Biochemist: The target is a response regulatory domain-containing protein from Eubacteriales: MRRIVLDAQYSVMTSALTMALKHGRPDFQVQNAGPKTKDIVKLCRSCRADVLLLEVCPHPPRTLQDRLLLANDLRDVCPHCKTVLLVDEAEYPELATAVCLAKKDHIVDDFVYASVSPAYLSAMMDTL
The starting minibinder is: MKKLKKLKRNWRFAIRVVKYVFENSGGKLDKEEIELIFKVYRDLEEDFFQFLKEEIKDKKKKN

The two are predicted to dock like this:
């Protein structure tokens, strides 16, 4: 069983991500978090999340800085939870570069572009 | 303007996921998958209503 917590700005995005992840994987448990860092960290701890999937955009409370601070807090509380960032590379190419650097510097465990295939996303969630 | 572009992007992703699930269903969607598809379309409708509400407020610049 894989336990995935996600947060994205729009409910249509969280619903679509949930559908993509659960297709063919009835063993995946997917939970939507709210935007508040402490609530996300609490949820990850209480459900023993394996992966936290976070959308990044240039606006609070979902900026890269917001998400990196969250990942740091999560490391202390839930050290087995992997952090994956999702960024729209076509809309925010400079942000996508910064997200890629955060992964290269080991600040987060991985990232995906909004163009990601559902199959690739599901495989990543299964292997982290 | 910027909000419409973001809404269109989210719709494109969601529709791509719905297509993926439908094409890879093996001929039949289960009840949970059908409910998730309906939830995606309800969320699309709600996002659009929120966009319209904000556009109406922004157009309040008249006079």
């Amino acid at each position: 069983m894989r336990r995935i917590v996600l947060d994205a700005q729009y409910s249509v995005m969280t619903s679509a991500l949930t559908m993509a992840l659960k297709h063919g994987r009835p063993d995946f448990q997917v939970q939507n978090a709210g935007p508040k860092t402490k609530d996300i960290v609490k949820l990850c701890r209480s459900c023993r999340a394996d992966v936290l999937l976070l959308e990044v955009c240039p606006h609070p409370p979902r900026t890269l800085q917001d998400r990196l601070l969250l990942a740091n807090d999560l490391r202390d509380v839930c050290p087995h939870c992997k952090t994956v960032l999702l960024v729209d590379e076509a809309e925010y190419p400079e942000l996508a570069t910064a997200v890629c650097l955060a992964k290269k510097d080991h600040i987060v465990d991985d990232f995906v572009y909004a163009s990601v295939s559902p199959a690739y996303l599901s495989a990543m969630m299964d292997t982290l | 303007m910027k909000k419409l572009k973001k809404l269109k992007r989210n719709w494109r992703f969601a529709i791509r996921v719905v297509k993926y699930v439908f094409e890879n269903s093996g001929g039949k969607l289960d009840k949970e998958e059908i409910e998730l598809i309906f939830k995606v379309y309800r969320d699309l409708e709600e996002d659009f209503f929120q966009f319209l509400k904000e556009e109406i407020k922004d157009k309040k610049k008249k006079n």

Structural biologist: All structures and binding outcomes here are computed predictions, and none has been measured.

Biochemist: What does p.Lys6Glu do in the binder's first helix?

Structural biologist: It scores above the starting design and becomes the parent sequence. Lysine only rests against target Tyr10. Glutamate keeps that contact and hydrogen-bonds to target Gln9, Tyr10 and Tyr92, suggesting that this polar patch suits an acceptor.

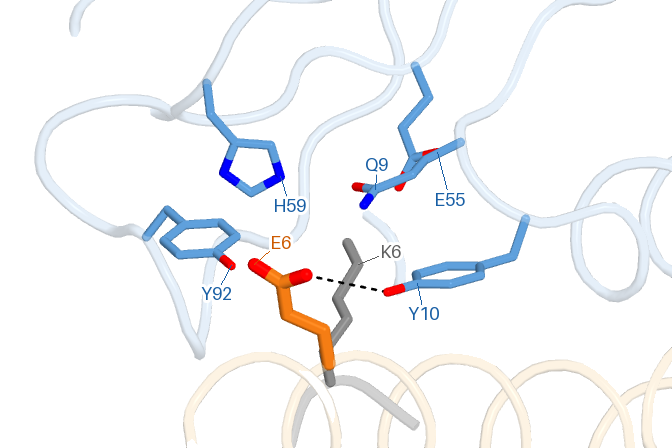
The p.Lys6Glu substitution near target Gln9, Tyr10 and Tyr92, with the old side chain gray, the new one orange and target residues blue. Each close-up shows one of several predicted models, with close polar atoms joined by dashes; the text goes by what most predictions agree on, which may be fewer bonds.

Biochemist: And p.Val21Leu with p.Asp43Leu?

Structural biologist: The mutant scores far below the parent sequence and cannot be placed reliably on the target. In the parent, Val21 meets target Met19 and His23, while Asp43, in the second helix, lies against target Ser11 and Val12 and hydrogen-bonds to Ser15. Leucine cannot make that bond, though either substitution could be responsible.

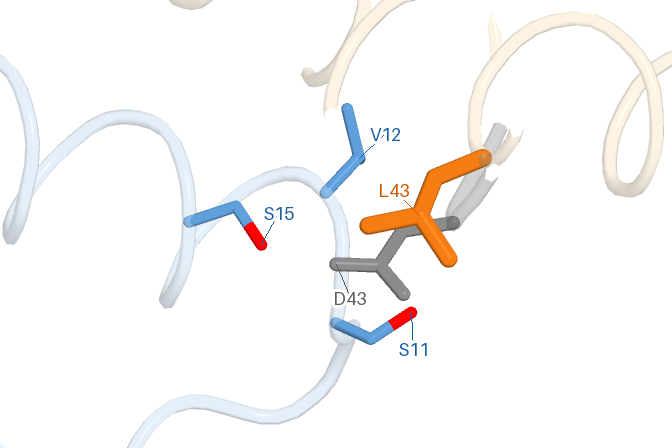
The p.Asp43Leu substitution with target Ser11, Val12 and Ser15.

Biochemist: How about p.Val21Gln with p.Asp43Tyr?

Structural biologist: That pair is predicted to be severely damaging, again leaving the binding mode uncertain. Glutamine brings a polar group toward target Met19, and tyrosine may be too bulky beside target Ser15.

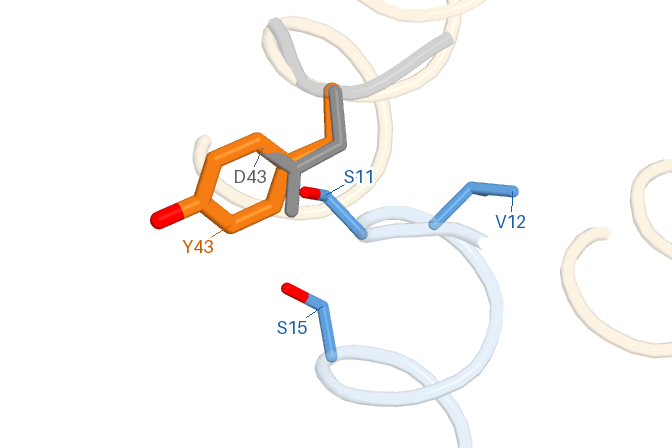
The p.Asp43Tyr substitution with target Ser11, Val12 and Ser15.

Biochemist: What about p.Val18Ile?

Structural biologist: It is predicted to be tolerated, with no clear gain, so valine stays. Both side chains touch target Met19, and the extra carbon apparently adds little.

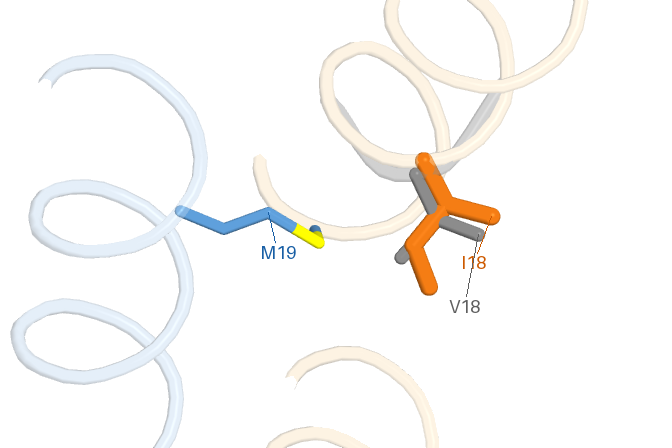
The p.Val18Ile substitution with target Met19.

Biochemist: How do p.Glu6Ala and p.Lys39Ala fare together?

Structural biologist: They score below the parent sequence. Ala6 still touches target Tyr10 but loses glutamate's hydrogen bonds, while binder residue 39 only grazes target Ser15 in either form. That points to position 6, without isolating it.

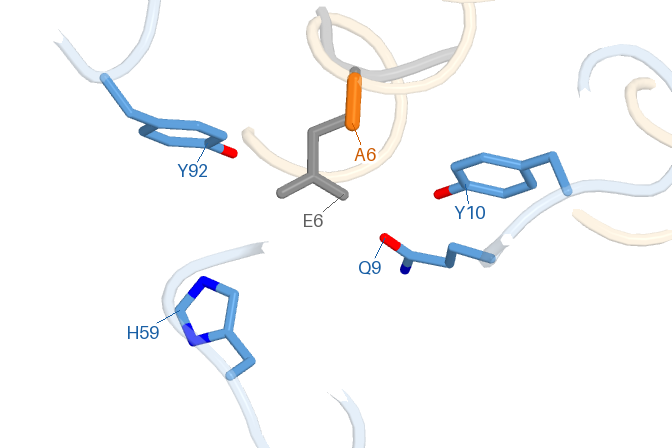
The p.Glu6Ala substitution with target Gln9, Tyr10, His59 and Tyr92.

Biochemist: And p.Val21Leu with p.Asp43Asn?

Structural biologist: The prediction is severely damaging, with no dependable placement. Asparagine keeps aspartate's size and could still hydrogen-bond to target Ser15, so the lost charge may matter, or leucine may crowd target Met19 and His23. These positions have only changed together, so I cannot separate them.

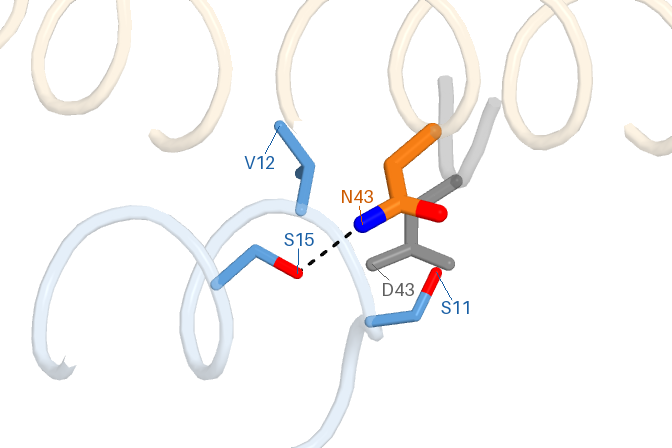
The p.Asp43Asn substitution with target Ser11, Val12 and Ser15.

Biochemist: What happens with p.Arg9Leu?

Structural biologist: This mutant scores below the parent sequence, and its position on the target is uncertain. Arg9 lies against target Asp88 and Glu91, forming a salt bridge with Asp88 and a hydrogen bond with Tyr92. Leucine can make neither, so this acidic patch probably favors a positive charge.

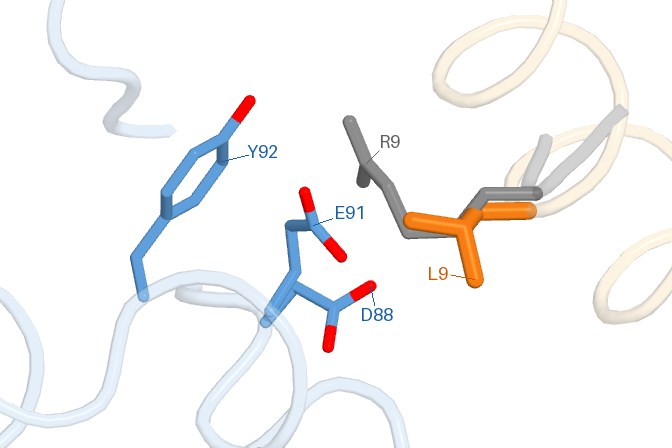
The p.Arg9Leu substitution with target Asp88, Glu91 and Tyr92.

Biochemist: What of p.Glu33Asp with p.Ile37Gly, in the second helix?

Structural biologist: The pair is predicted to be advantageous, and both enter the parent sequence. Asp33 keeps the hydrogen bond to target His23, and binder residue 37 hardly reaches target Met19 before or after. Nearby, binder Glu32 and Leu36 now settle against target Lys22. The smaller residues may permit a closer fit, but neither can take the credit alone.

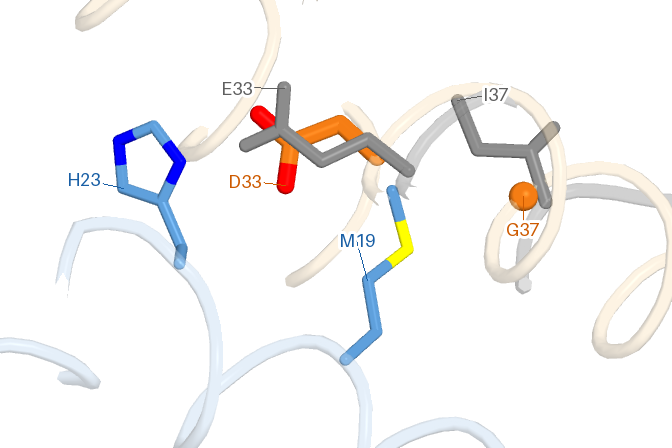
The p.Glu33Asp and p.Ile37Gly substitutions with target Met19 and His23.

Biochemist: How does p.Leu7Ile with p.Glu32Gln compare?

Structural biologist: It scores below the parent sequence. Ile7 loses leucine's contact with target Tyr10. Gln32 touches target Lys22 and Pro26, but trades the salt bridge to Lys22 for a hydrogen bond to its backbone. Either loss could matter.

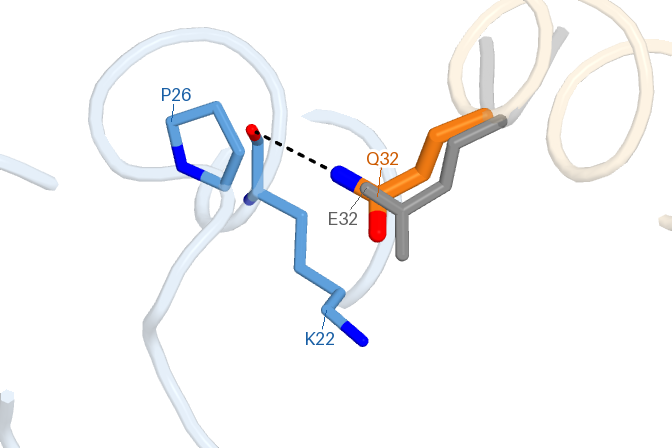
The p.Glu32Gln substitution with target Lys22 and Pro26.

Biochemist: And p.Lys5Arg with p.Asn24Asp, in the first helix?

Structural biologist: This mutant scores far above the parent sequence and replaces it. Arg5 preserves lysine's salt bridge to target Glu91. Where Asn24 only brushed target His23, aspartate sits against it and forms a hydrogen bond, and binder Tyr20 gains contact with target Ala119. The new bond is a plausible contributor, though arginine may also help.

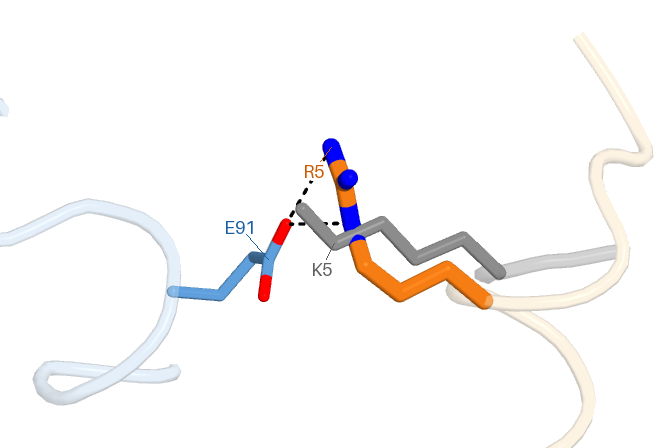
The p.Lys5Arg substitution with target Glu91.

Biochemist: What follows from p.Arg9Glu with p.Phe13Lys?

Structural biologist: They are predicted to be severely damaging. Glu9 loses the salt bridge to target Asp88 and puts a negative charge beside target Glu91. Lys13 pairs with Asp88 instead, but of the target's Met13, Ala16 and Leu17, all covered by phenylalanine, it retains only Met13. The replacement bridge apparently cannot offset these changes.

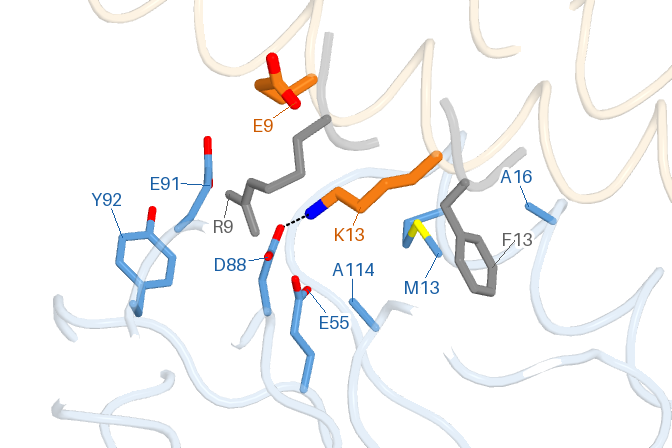
The p.Arg9Glu and p.Phe13Lys substitutions with target Met13, Ala16, Asp88 and Glu91.

Biochemist: And p.Phe13Leu with p.Tyr20Gly?

Structural biologist: That mutant scores far below the parent sequence. Leu13 touches target Met13 and Ala114 but leaves Ala16 and Leu17. Tyr20 spans target His23, Pro118 and Ala119, whereas glycine scarcely reaches Pro118 and may also weaken the helix. Losing both rings probably sacrifices much of the hydrophobic fit.

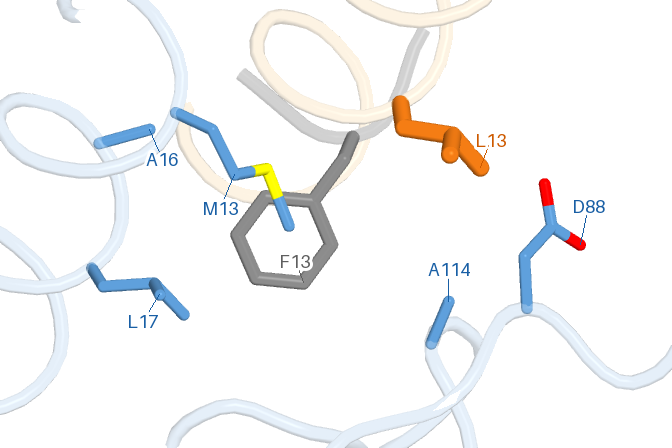
The p.Phe13Leu substitution with target Met13, Ala16, Leu17 and Ala114.

Biochemist: What about p.Arg5Gln with p.Asp47Glu?

Structural biologist: The combination is predicted to be damaging. Gln5 gives up the salt bridge to target Glu91 and finds no lasting partner. Glu47 keeps aspartate's hydrogen bond to the backbone of target Val12 and adds another to that of Ser11. I suspect the lost charge at position 5, although it is not isolated.

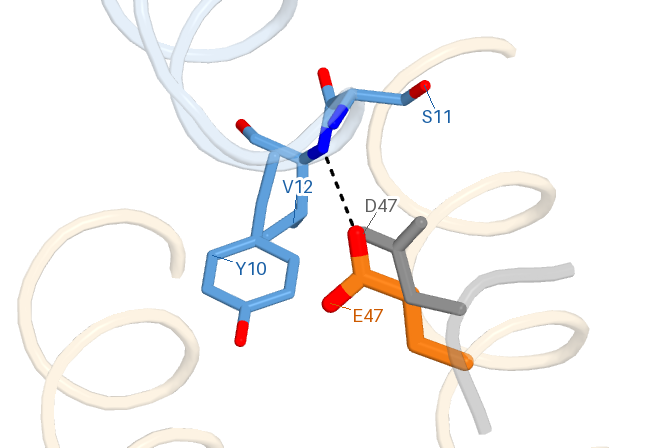
The p.Asp47Glu substitution with target Tyr10, Ser11 and Val12.

Biochemist: Does p.Lys2Gln matter?

Structural biologist: It scores about level with the parent sequence, which is kept. Lysine at this terminal loop position has no stable target contact, and glutamine merely skims target Tyr92.

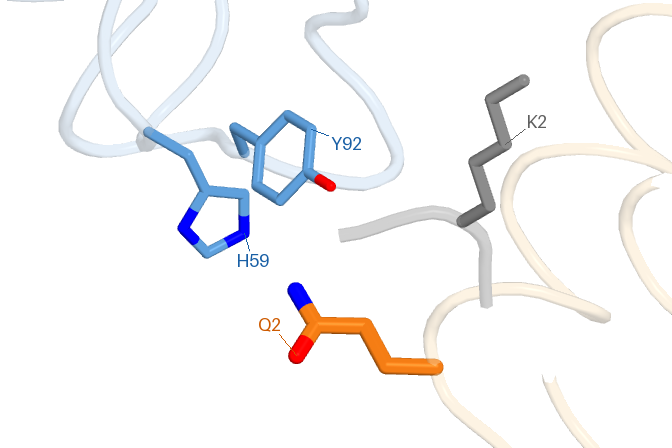
The p.Lys2Gln substitution near target His59 and Tyr92, with the old binder superposed on the new pose.

Biochemist: And p.Tyr20Glu?

Structural biologist: Here the prediction is damaging. Glutamate keeps contact with target Pro118 but loses His23 and Ala119. As this substitution comes alone, it supports the idea that a broad ring suits this surface better than a flexible, charged chain.

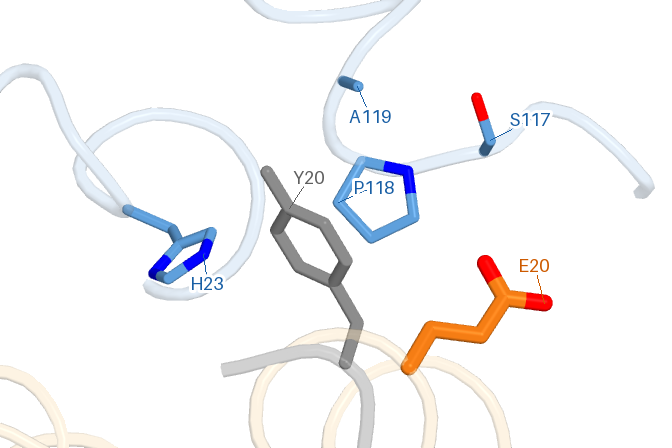
The p.Tyr20Glu substitution with target His23, Pro118 and Ala119.

Biochemist: What does p.Leu36Ala do?

Structural biologist: It is predicted to be tolerated, without a gain, so leucine stays. Alanine keeps contact with target Met19 while losing Thr18 and Lys22, which suggests those extra contacts contribute little.

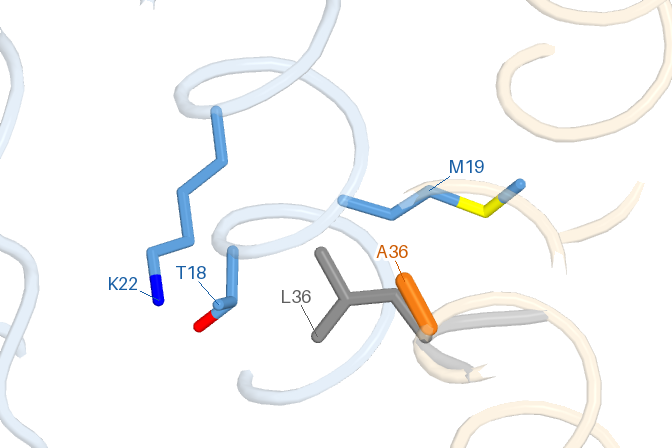
The p.Leu36Ala substitution with target Thr18, Met19 and Lys22.

Biochemist: How about p.Glu32Phe?

Structural biologist: It scores below the parent sequence. The salt bridge to target Lys22 disappears, and the ring makes no persistent contact. Together with the glutamine mutant, this suggests that the negative charge matters.

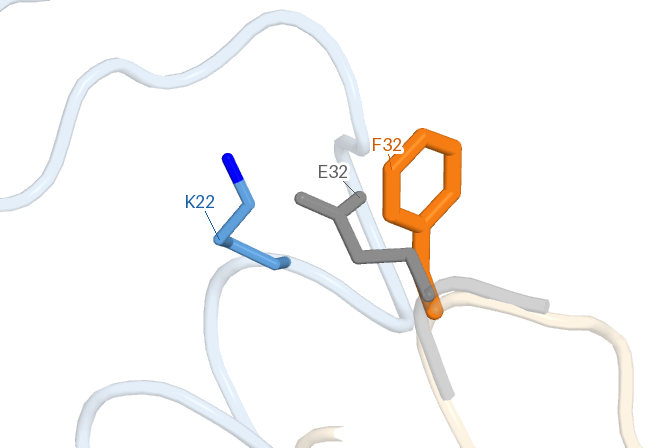
The p.Glu32Phe substitution with target Lys22.

Biochemist: And p.Leu7Asp with p.Val40Tyr?

Structural biologist: They are predicted to be severely damaging, and no trustworthy binding mode emerges. Aspartate replaces a hydrophobic contact with target Tyr10, and tyrosine may not fit where valine meets target Ser15. Either could be the cause.

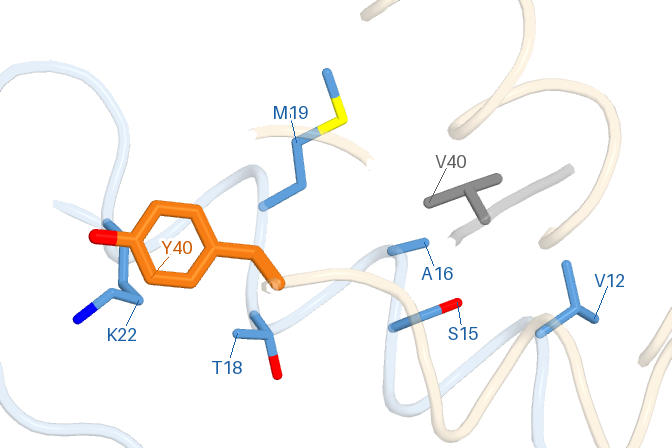
The p.Val40Tyr substitution near target Val12, Ser15 and Met19, with the mutant superposed on the parent's pose.

Biochemist: Which design is best overall?

Structural biologist: The one carrying p.Lys5Arg, p.Lys6Glu, p.Asn24Asp, p.Glu33Asp and p.Ile37Gly. It scores far above the start, and its interface is predicted with confidence.
Its sequence is: MKKLRELKRNWRFAIRVVKYVFEDSGGKLDKEDIELGFKVYRDLEEDFFQFLKEEIKDKKKKN

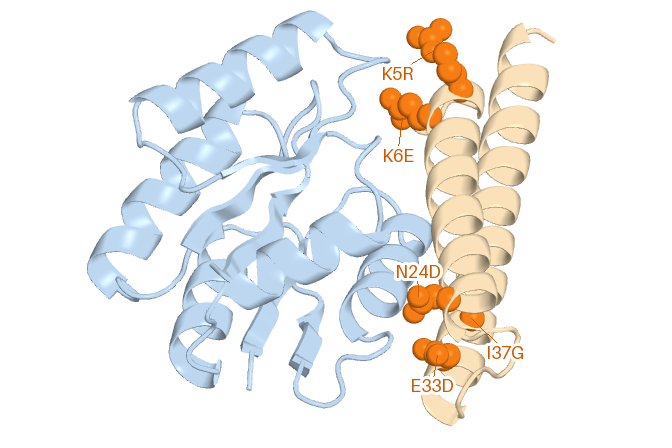
The final complex, with the target pale blue, the binder pale orange and side chains that differ from the start as orange spheres.

Biochemist: So what does this target want from a binder?

Structural biologist: The predictions favor a hydrophobic center with matched polar groups around it. Binder Phe13 covers target Met13, Ala16 and Leu17, and binder Tyr20 covers target His23, Pro118 and Ala119. Binder valines 17, 18 and 21 meet target Met19, while Arg16 hydrogen-bonds to the target backbone at Ala114 and Val116, though positions 16 and 17 were never varied.

Around that center, they favor positive charges at binder positions 5 and 9, facing target Glu91 and Asp88. They also favor carboxylates at 6 for target Gln9, Tyr10 and Tyr92, at 32 for target Lys22, and at 24 and 33 for target His23. Binder positions 2, 18 and 36 show some latitude.

The changes to avoid are removing those salt bridges or the aromatic rings. Replacing binder Val21 with Asp43, or Leu7 with Val40, is also strongly disfavored, although the evidence for those positions, as for Phe13, comes only from paired substitutions.